# Editing a nanobody against a Roseiflexus anti-sigma factor

Our target is a putative anti-sigma regulatory factor, a serine/threonine protein kinase from Roseiflexus, or possibly one domain of it. The site lies on its helices and mixes charged side chains with nonpolar patches.

Here is the target: MHTFMPDTQHIHVASGYDVVLVRQHVRQMARESGFTLPLQARMTAVVSEIARMALDHHWNADFTFRRITHRGYNEIEVLCRSDCMRRDQESVAGLLHDVQALIGDGTLVVNQHIGQLTIRFHA

And here is the starting nanobody: QVQLQESGGGLVQAGGSLRLSCAASGNDYIIYRMGWYRQAPGKEREFVASIFLGGRTYYADSVKGRFTISRDNAKNTVYLQMNSLKPEDTAVYYCAVLAIRLTGPPLVLDYWGQGTQVTVSS

Structure prediction before any mutation:
Amino acid sequence: MHTFMPDTQHIHVASGYDVVLVRQHVRQMARESGFTLPLQARMTAVVSEIARMALDHHWNADFTFRRITHRGYNEIEVLCRSDCMRRDQESVAGLLHDVQALIGDGTLVVNQHIGQLTIRFHA
Amino acid sequence: QVQLQESGGGLVQAGGSLRLSCAASGNDYIIYRMGWYRQAPGKEREFVASIFLGGRTYYADSVKGRFTISRDNAKNTVYLQMNSLKPEDTAVYYCAVLAIRLTGPPLVLDYWGQGTQVTVSS
């Protein structure tokens, strides 16, 4: 029996309040998707730091959160899109390095494209 | 709990220099990111500079080349060397840190200092 339950949420980050919303949302999604407590903390920290970078450097970024349910497991995908990110490529490269150090071992897949950053967490 | 103690603010003439310090203390936390934000009267708080545990730094465009952030990981202390100060740099400067506890229940918190006044006169 296949179950498809897309759960897509969109948050625009323009203030410190929005960073808190992003943090709360990813934590809640991770809890509901069966991630372990340590991984919930690390995922929350990774996404929080990306949102903070977006706010601090005025990316006017849009975050999209997707729960992708497969038979027997869940993925959480976070997409960060910003036209302003393209002009700040050194900061993006540094951020990717820093967030990988936060998460440690690999349930994190990071993809970078022009103007967007995609992060996937596997339960 | 993480406690922050800021120092080094004051009054300085344009073109002068100041050095801010912020010491973070607390048990069972890794102080991963440390940084400085500022808020001038009637304006929103804005990012100034940050430094990660591994030493990578980030700066707002308005201070790049004039301000230098550094940290002493042994003391969990972050410094902001502010050179070539301008009246536009006048603000309350806040220390902020990201603290992470990986043992027990997950805890990711931003902690903020009380702020220190920097006033740059013409």

Residues are numbered sequentially along each chain, without an antibody numbering scheme. Every structure and outcome comes from computation, and nothing has been measured in a lab. Each trial edits the best design so far, which we call the reference, and is compared with it.

## Trial 1: Y to G at position 58

We begin in CDR2, replacing Y58 with glycine. The tyrosine rests against target M53 and S91, and hydrogen bonds to target D98 and the backbone of L95.

The variant ranks far lower, and it has no reliable placement on the target. Losing the whole side chain probably removes an important support.

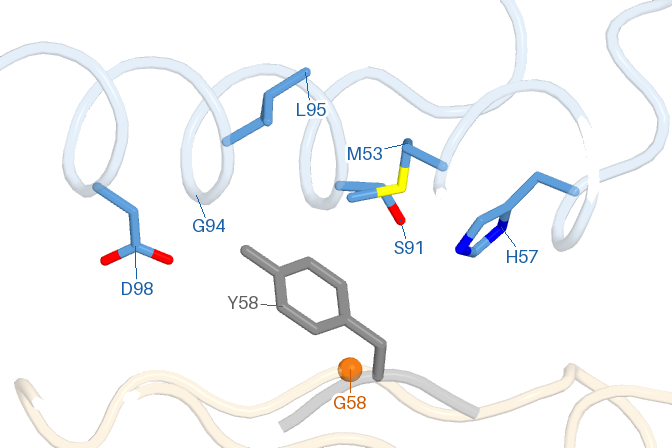
Y to G at position 58, with the old side chain in gray, the new residue in orange and target residues, including M53, S91, L95 and D98, in blue. In every panel, a dashed line is a polar contact in that particular model; the text counts only contacts that most of the models share.

## Trial 2: R to H at position 33

In CDR1, R33 becomes histidine. The arginine forms a salt bridge with target E49, while sitting near the like charge of target R52.

This edit is predicted to diminish binding greatly. No dependable complex emerges. Histidine is shorter and mostly neutral, so it presumably cannot sustain the salt bridge.

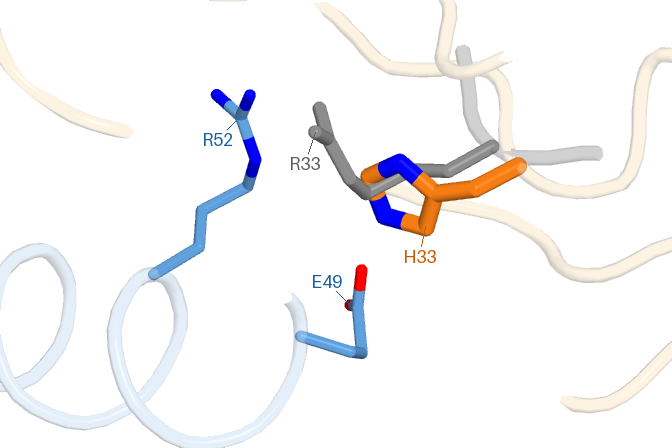
R to H at position 33, with target E49 and R52.

## Trial 3: F to Y at position 52

Next we add a hydroxyl to F52, a CDR2 residue lying against target E49 and D98.

The ranking is about the same, so the reference stays. Tyrosine hydrogen bonds to target E49 and packs against it and L95. The new bond may only repay the cost of taking a hydroxyl out of water.

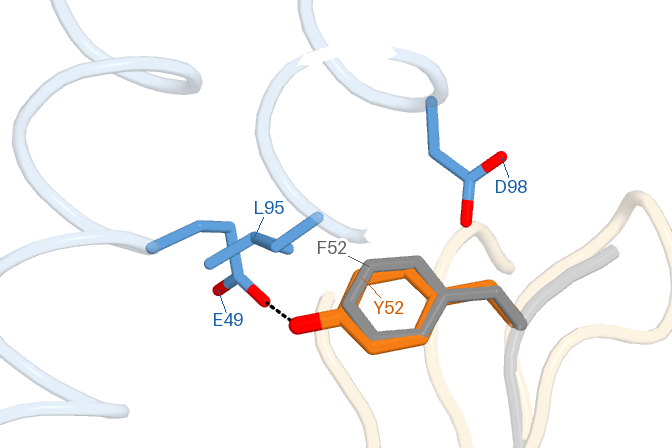
F to Y at position 52, with target E49, L95 and D98.

## Trial 4: Y to S at position 58

Now serine replaces Y58, the tyrosine that reaches target M53, S91, L95 and D98.

This design ranks lower. Serine only grazes target H57, which suggests that a hydroxyl needs a longer side chain to reach partners from here.

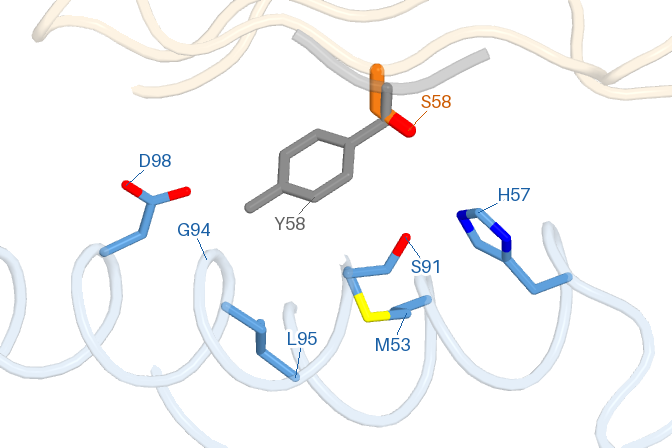
Y to S at position 58, with target M53, H57, S91 and D98.

## Trial 5: R to P at position 56 and I to Y at position 100

Here proline replaces R56, which lies along target G94 and D98. In CDR3, tyrosine replaces I100, which touches target L102.

Together they are predicted to diminish binding sharply, and the nanobody's position becomes uncertain. Proline could distort CDR2, or tyrosine could crowd its neighbors, but we cannot separate the effects.

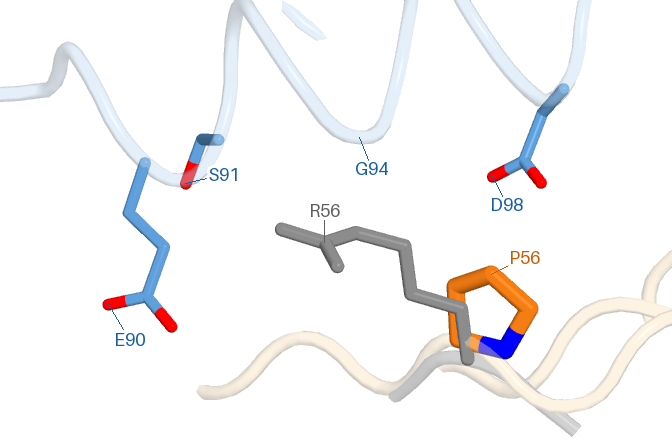
R to P at position 56, overlaid on the reference's pose, with target E90, S91, G94 and D98.

## Trial 6: V to T at position 108

V108 in CDR3 sits on target A41 and A45. We exchange it for threonine, similar in shape but polar.

The result ranks lower. Threonine keeps the contact with target A45 and hydrogen bonds to the backbone of A41. Even so, this alanine patch seems to prefer a methyl group to a hydroxyl.

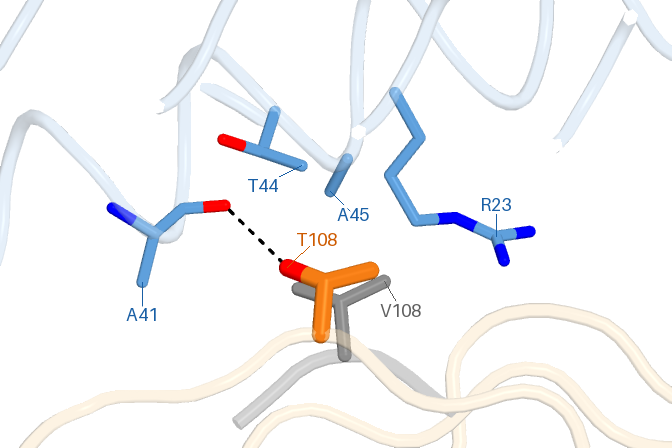
V to T at position 108, with target R23, A41, T44 and A45.

## Trial 7: R to Y at position 33 and Y to N at position 58

Tyrosine takes over from R33, the partner of target E49, and asparagine from Y58, which contacts target M53, S91, L95 and D98.

The pair ranks far lower, with no trustworthy binding geometry. The lost charge, the shorter reach or both could be responsible.

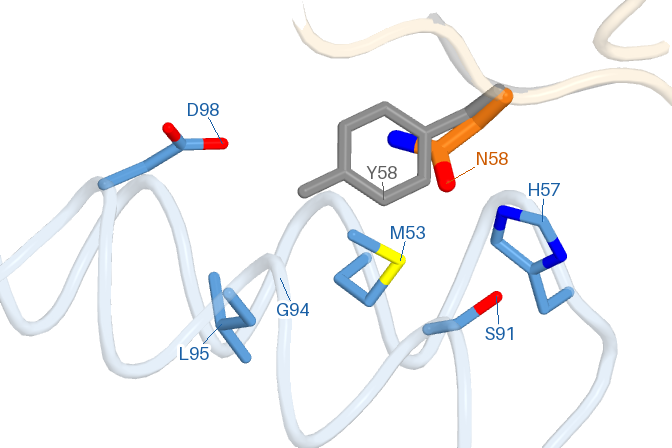
Y to N at position 58, overlaid on the reference's pose, with target M53, S91, L95 and D98.

## Trial 8: R to K at position 56 and P to E at position 106

R56, beside target G94 and D98, becomes lysine. P106, a CDR3 residue against target L37 and A41, becomes glutamate.

These edits are predicted to diminish binding greatly, leaving no clear arrangement to inspect. Glutamate may suit that nonpolar patch poorly, and lysine may be an inadequate substitute for arginine. This trial cannot tell us which matters.

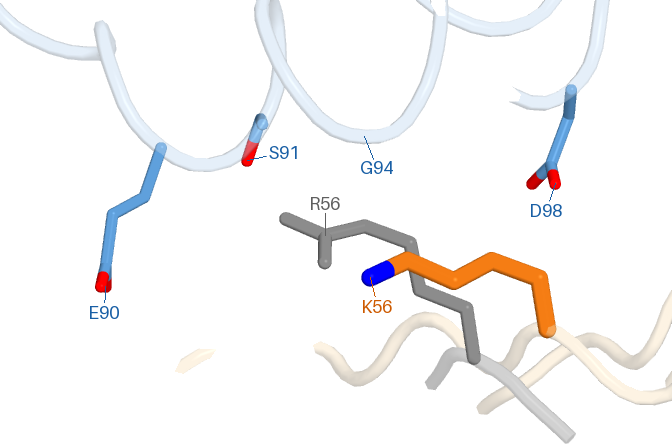
R to K at position 56, with target E90, S91, G94 and D98.

## Trial 9: L to E at position 109

We put glutamate in place of L109, a CDR3 residue with no lasting contact to the target.

The edit is predicted to boost binding, and this design becomes the reference. Glutamate makes no lasting contact either, and binder I100 loses its packing against target L102. The contacts do not explain the gain, though a change in the loop's preferred shape is possible.

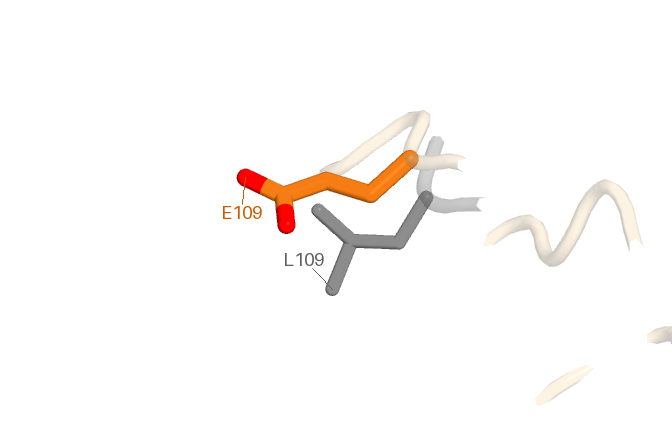
L to E at position 109, with no target residue near enough to draw.

## Trial 10: L to F at position 98

With E109 carried forward, we enlarge L98, a CDR3 residue touching target E49, to phenylalanine.

The ranking is essentially unchanged, and we keep leucine. The ring covers target A45, S48 and E49, and binder I100 regains target L102. However, binder F52 loses target E49, and binder V108 loses its packing against target R23 and T44. Gains and losses appear to cancel.

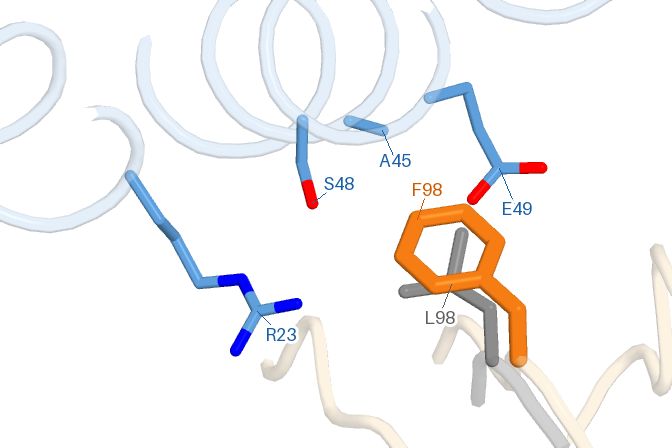
L to F at position 98, with target R23, A45, S48 and E49.

## Trial 11: R to K at position 56

This time R56 becomes lysine alone. In the current reference, the arginine lies against target G94 and D98, with a hydrogen bond to the G94 backbone and a salt bridge to D98.

Lysine ranks far lower and yields no convincing complex. Positive charge is apparently insufficient: arginine's broad, flat tip can engage backbone and carboxylate together. This edit could account for the result of trial 8, although the effect of E106 remains unknown.

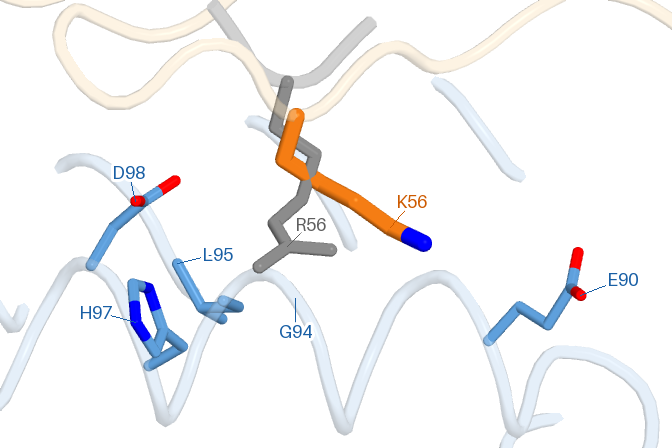
R to K at position 56, with target G94, L95, H97 and D98.

## Trial 12: D to Y at position 110

Tyrosine now replaces D110 in CDR3. The aspartate forms salt bridges with target R23 and R52, close to the like charge of target E49.

The change is predicted to diminish binding by a wide margin. Tyrosine hydrogen bonds to target E49, but the salt bridges disappear, and binder F52 comes off E49. A neutral hydrogen bond seems poor compensation for charge pairing.

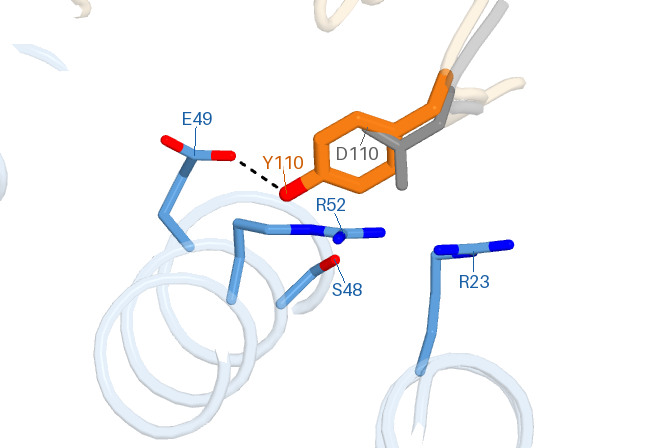
D to Y at position 110, with target R23, S48, E49 and R52.

## Trial 13: D to Q at position 110

We also try glutamine in place of D110, the partner of target R23 and R52.

It ranks far lower, and its placement is unreliable. Both neutral replacements fare badly, which points to the negative charge as the important feature.

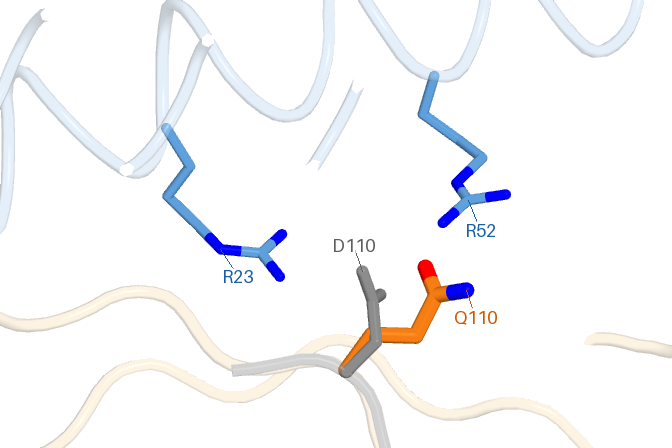
D to Q at position 110, overlaid on the reference's pose, with target R23 and R52.

## Trial 14: Y to I at position 58

Isoleucine replaces Y58, which in this reference rests on target M53 and S91 and hydrogen bonds to the backbone of target L95.

The edit is predicted to diminish binding. Isoleucine merely brushes target M53 and H57, and binder F52 loses target E49. This branched, nonpolar side chain probably lacks both the reach and the polar tip to engage this surface.

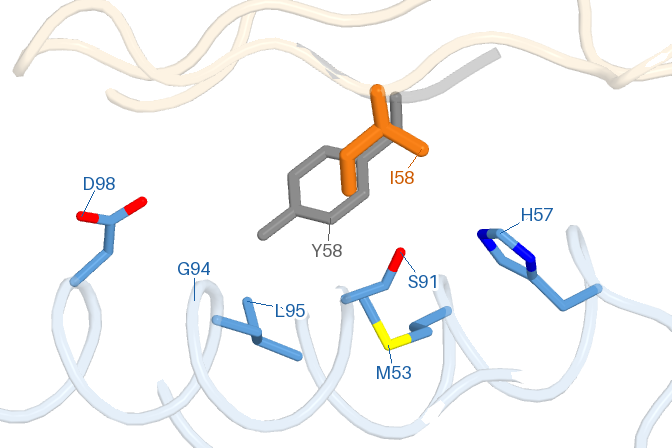
Y to I at position 58, with target M53, H57, S91 and L95.

## Trial 15: L to I at position 107

L107 in CDR3 makes only glancing contact with target R27. We swap it for its isomer, isoleucine.

The design ranks higher, so I107 joins E109 in the reference. Isoleucine has no persistent target contact, leaving the gain unexplained by the interface. Its branching near the backbone might help shape the loop.

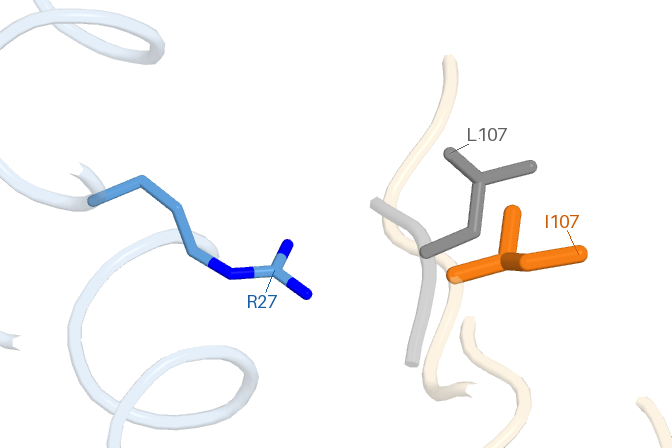
L to I at position 107, with target R27.

## Trial 16: F to T at position 52 and Y to E at position 58

In CDR2, threonine replaces F52, now against target E49, L95 and D98. Glutamate replaces Y58, which contacts target M53, S91 and the L95 backbone.

The combination is predicted to boost binding, and both edits enter the reference. T52 hydrogen bonds to target D98. E58 keeps the packing against target M53 and S91 and hydrogen bonds to target H57 and S91.

Around them, binder R33 gains packing against target R52, and binder R56 against target L95. Binder Y32 loses its hydrogen bond to the backbone of target D98, and binder D110 is no longer close to target E49. Glutamate plausibly supplies both reach and polarity, but neither edit is tested alone, so the credit belongs to the pair.

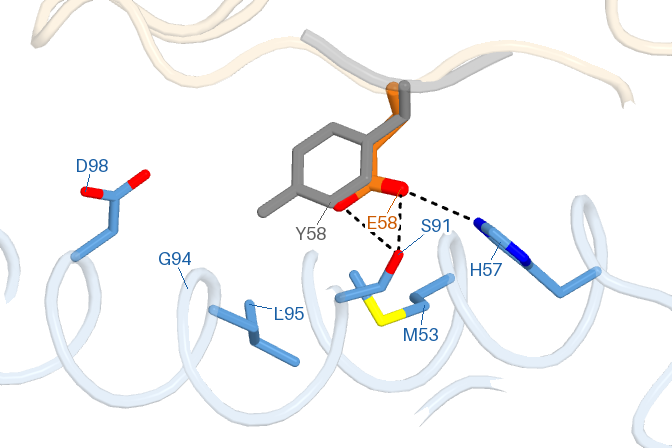
Y to E at position 58, with target M53, H57, S91 and D98.

## Trial 17: V to N at position 108

Asparagine replaces V108. The valine nestles among target R23, A41, T44 and A45, and its backbone hydrogen bonds to R23.

This variant ranks far lower and is set aside, with no credible docking to examine. As with threonine, a polar group probably fits poorly where valine provides nonpolar packing.

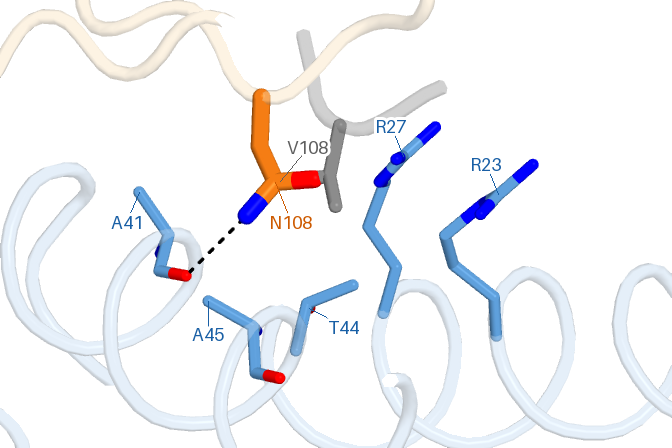
V to N at position 108, with target R23, A41, T44 and A45.

## The resulting design

The best design overall comes from trial 16 and ranks far higher than the start, with a confidently predicted interface. It carries F to T at position 52, Y to E at position 58, L to I at position 107 and L to E at position 109.

Here is its sequence: QVQLQESGGGLVQAGGSLRLSCAASGNDYIIYRMGWYRQAPGKEREFVASITLGGRTEYADSVKGRFTISRDNAKNTVYLQMNSLKPEDTAVYYCAVLAIRLTGPPIVEDYWGQGTQVTVSS

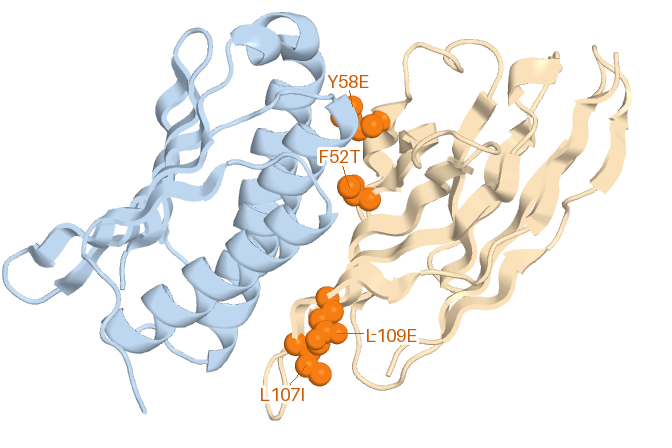
The whole final complex, with the target in pale blue, the binder in pale orange and the side chains that differ from the start as orange spheres.

## What this target wants from a binder

The predictions favor specific charge pairs: binder R33 with target E49, binder R56 with target D98, and binder D110 with target R23 and R52. They argue against histidine at 33, neutral side chains at 110, and even lysine at 56.

At binder position 58, they favor a side chain that reaches target M53 and S91 and can also hydrogen bond. Tyrosine serves, and glutamate paired with T52 ranks higher, while glycine, serine and isoleucine are best avoided. At 108, nonpolar valine is preferred to threonine or asparagine.

The modelled interface also rests on binder Y37 and F47 at target D56, binder Y32 and L98 at target E49, and binder P106 at target L37, though these trials say little about their requirements. Added contacts, as with Y52 or F98, need not raise the ranking. Finally, the predictions favor I107 and E109 in CDR3, so loop residues deserve attention even when they have no steady hold on the target.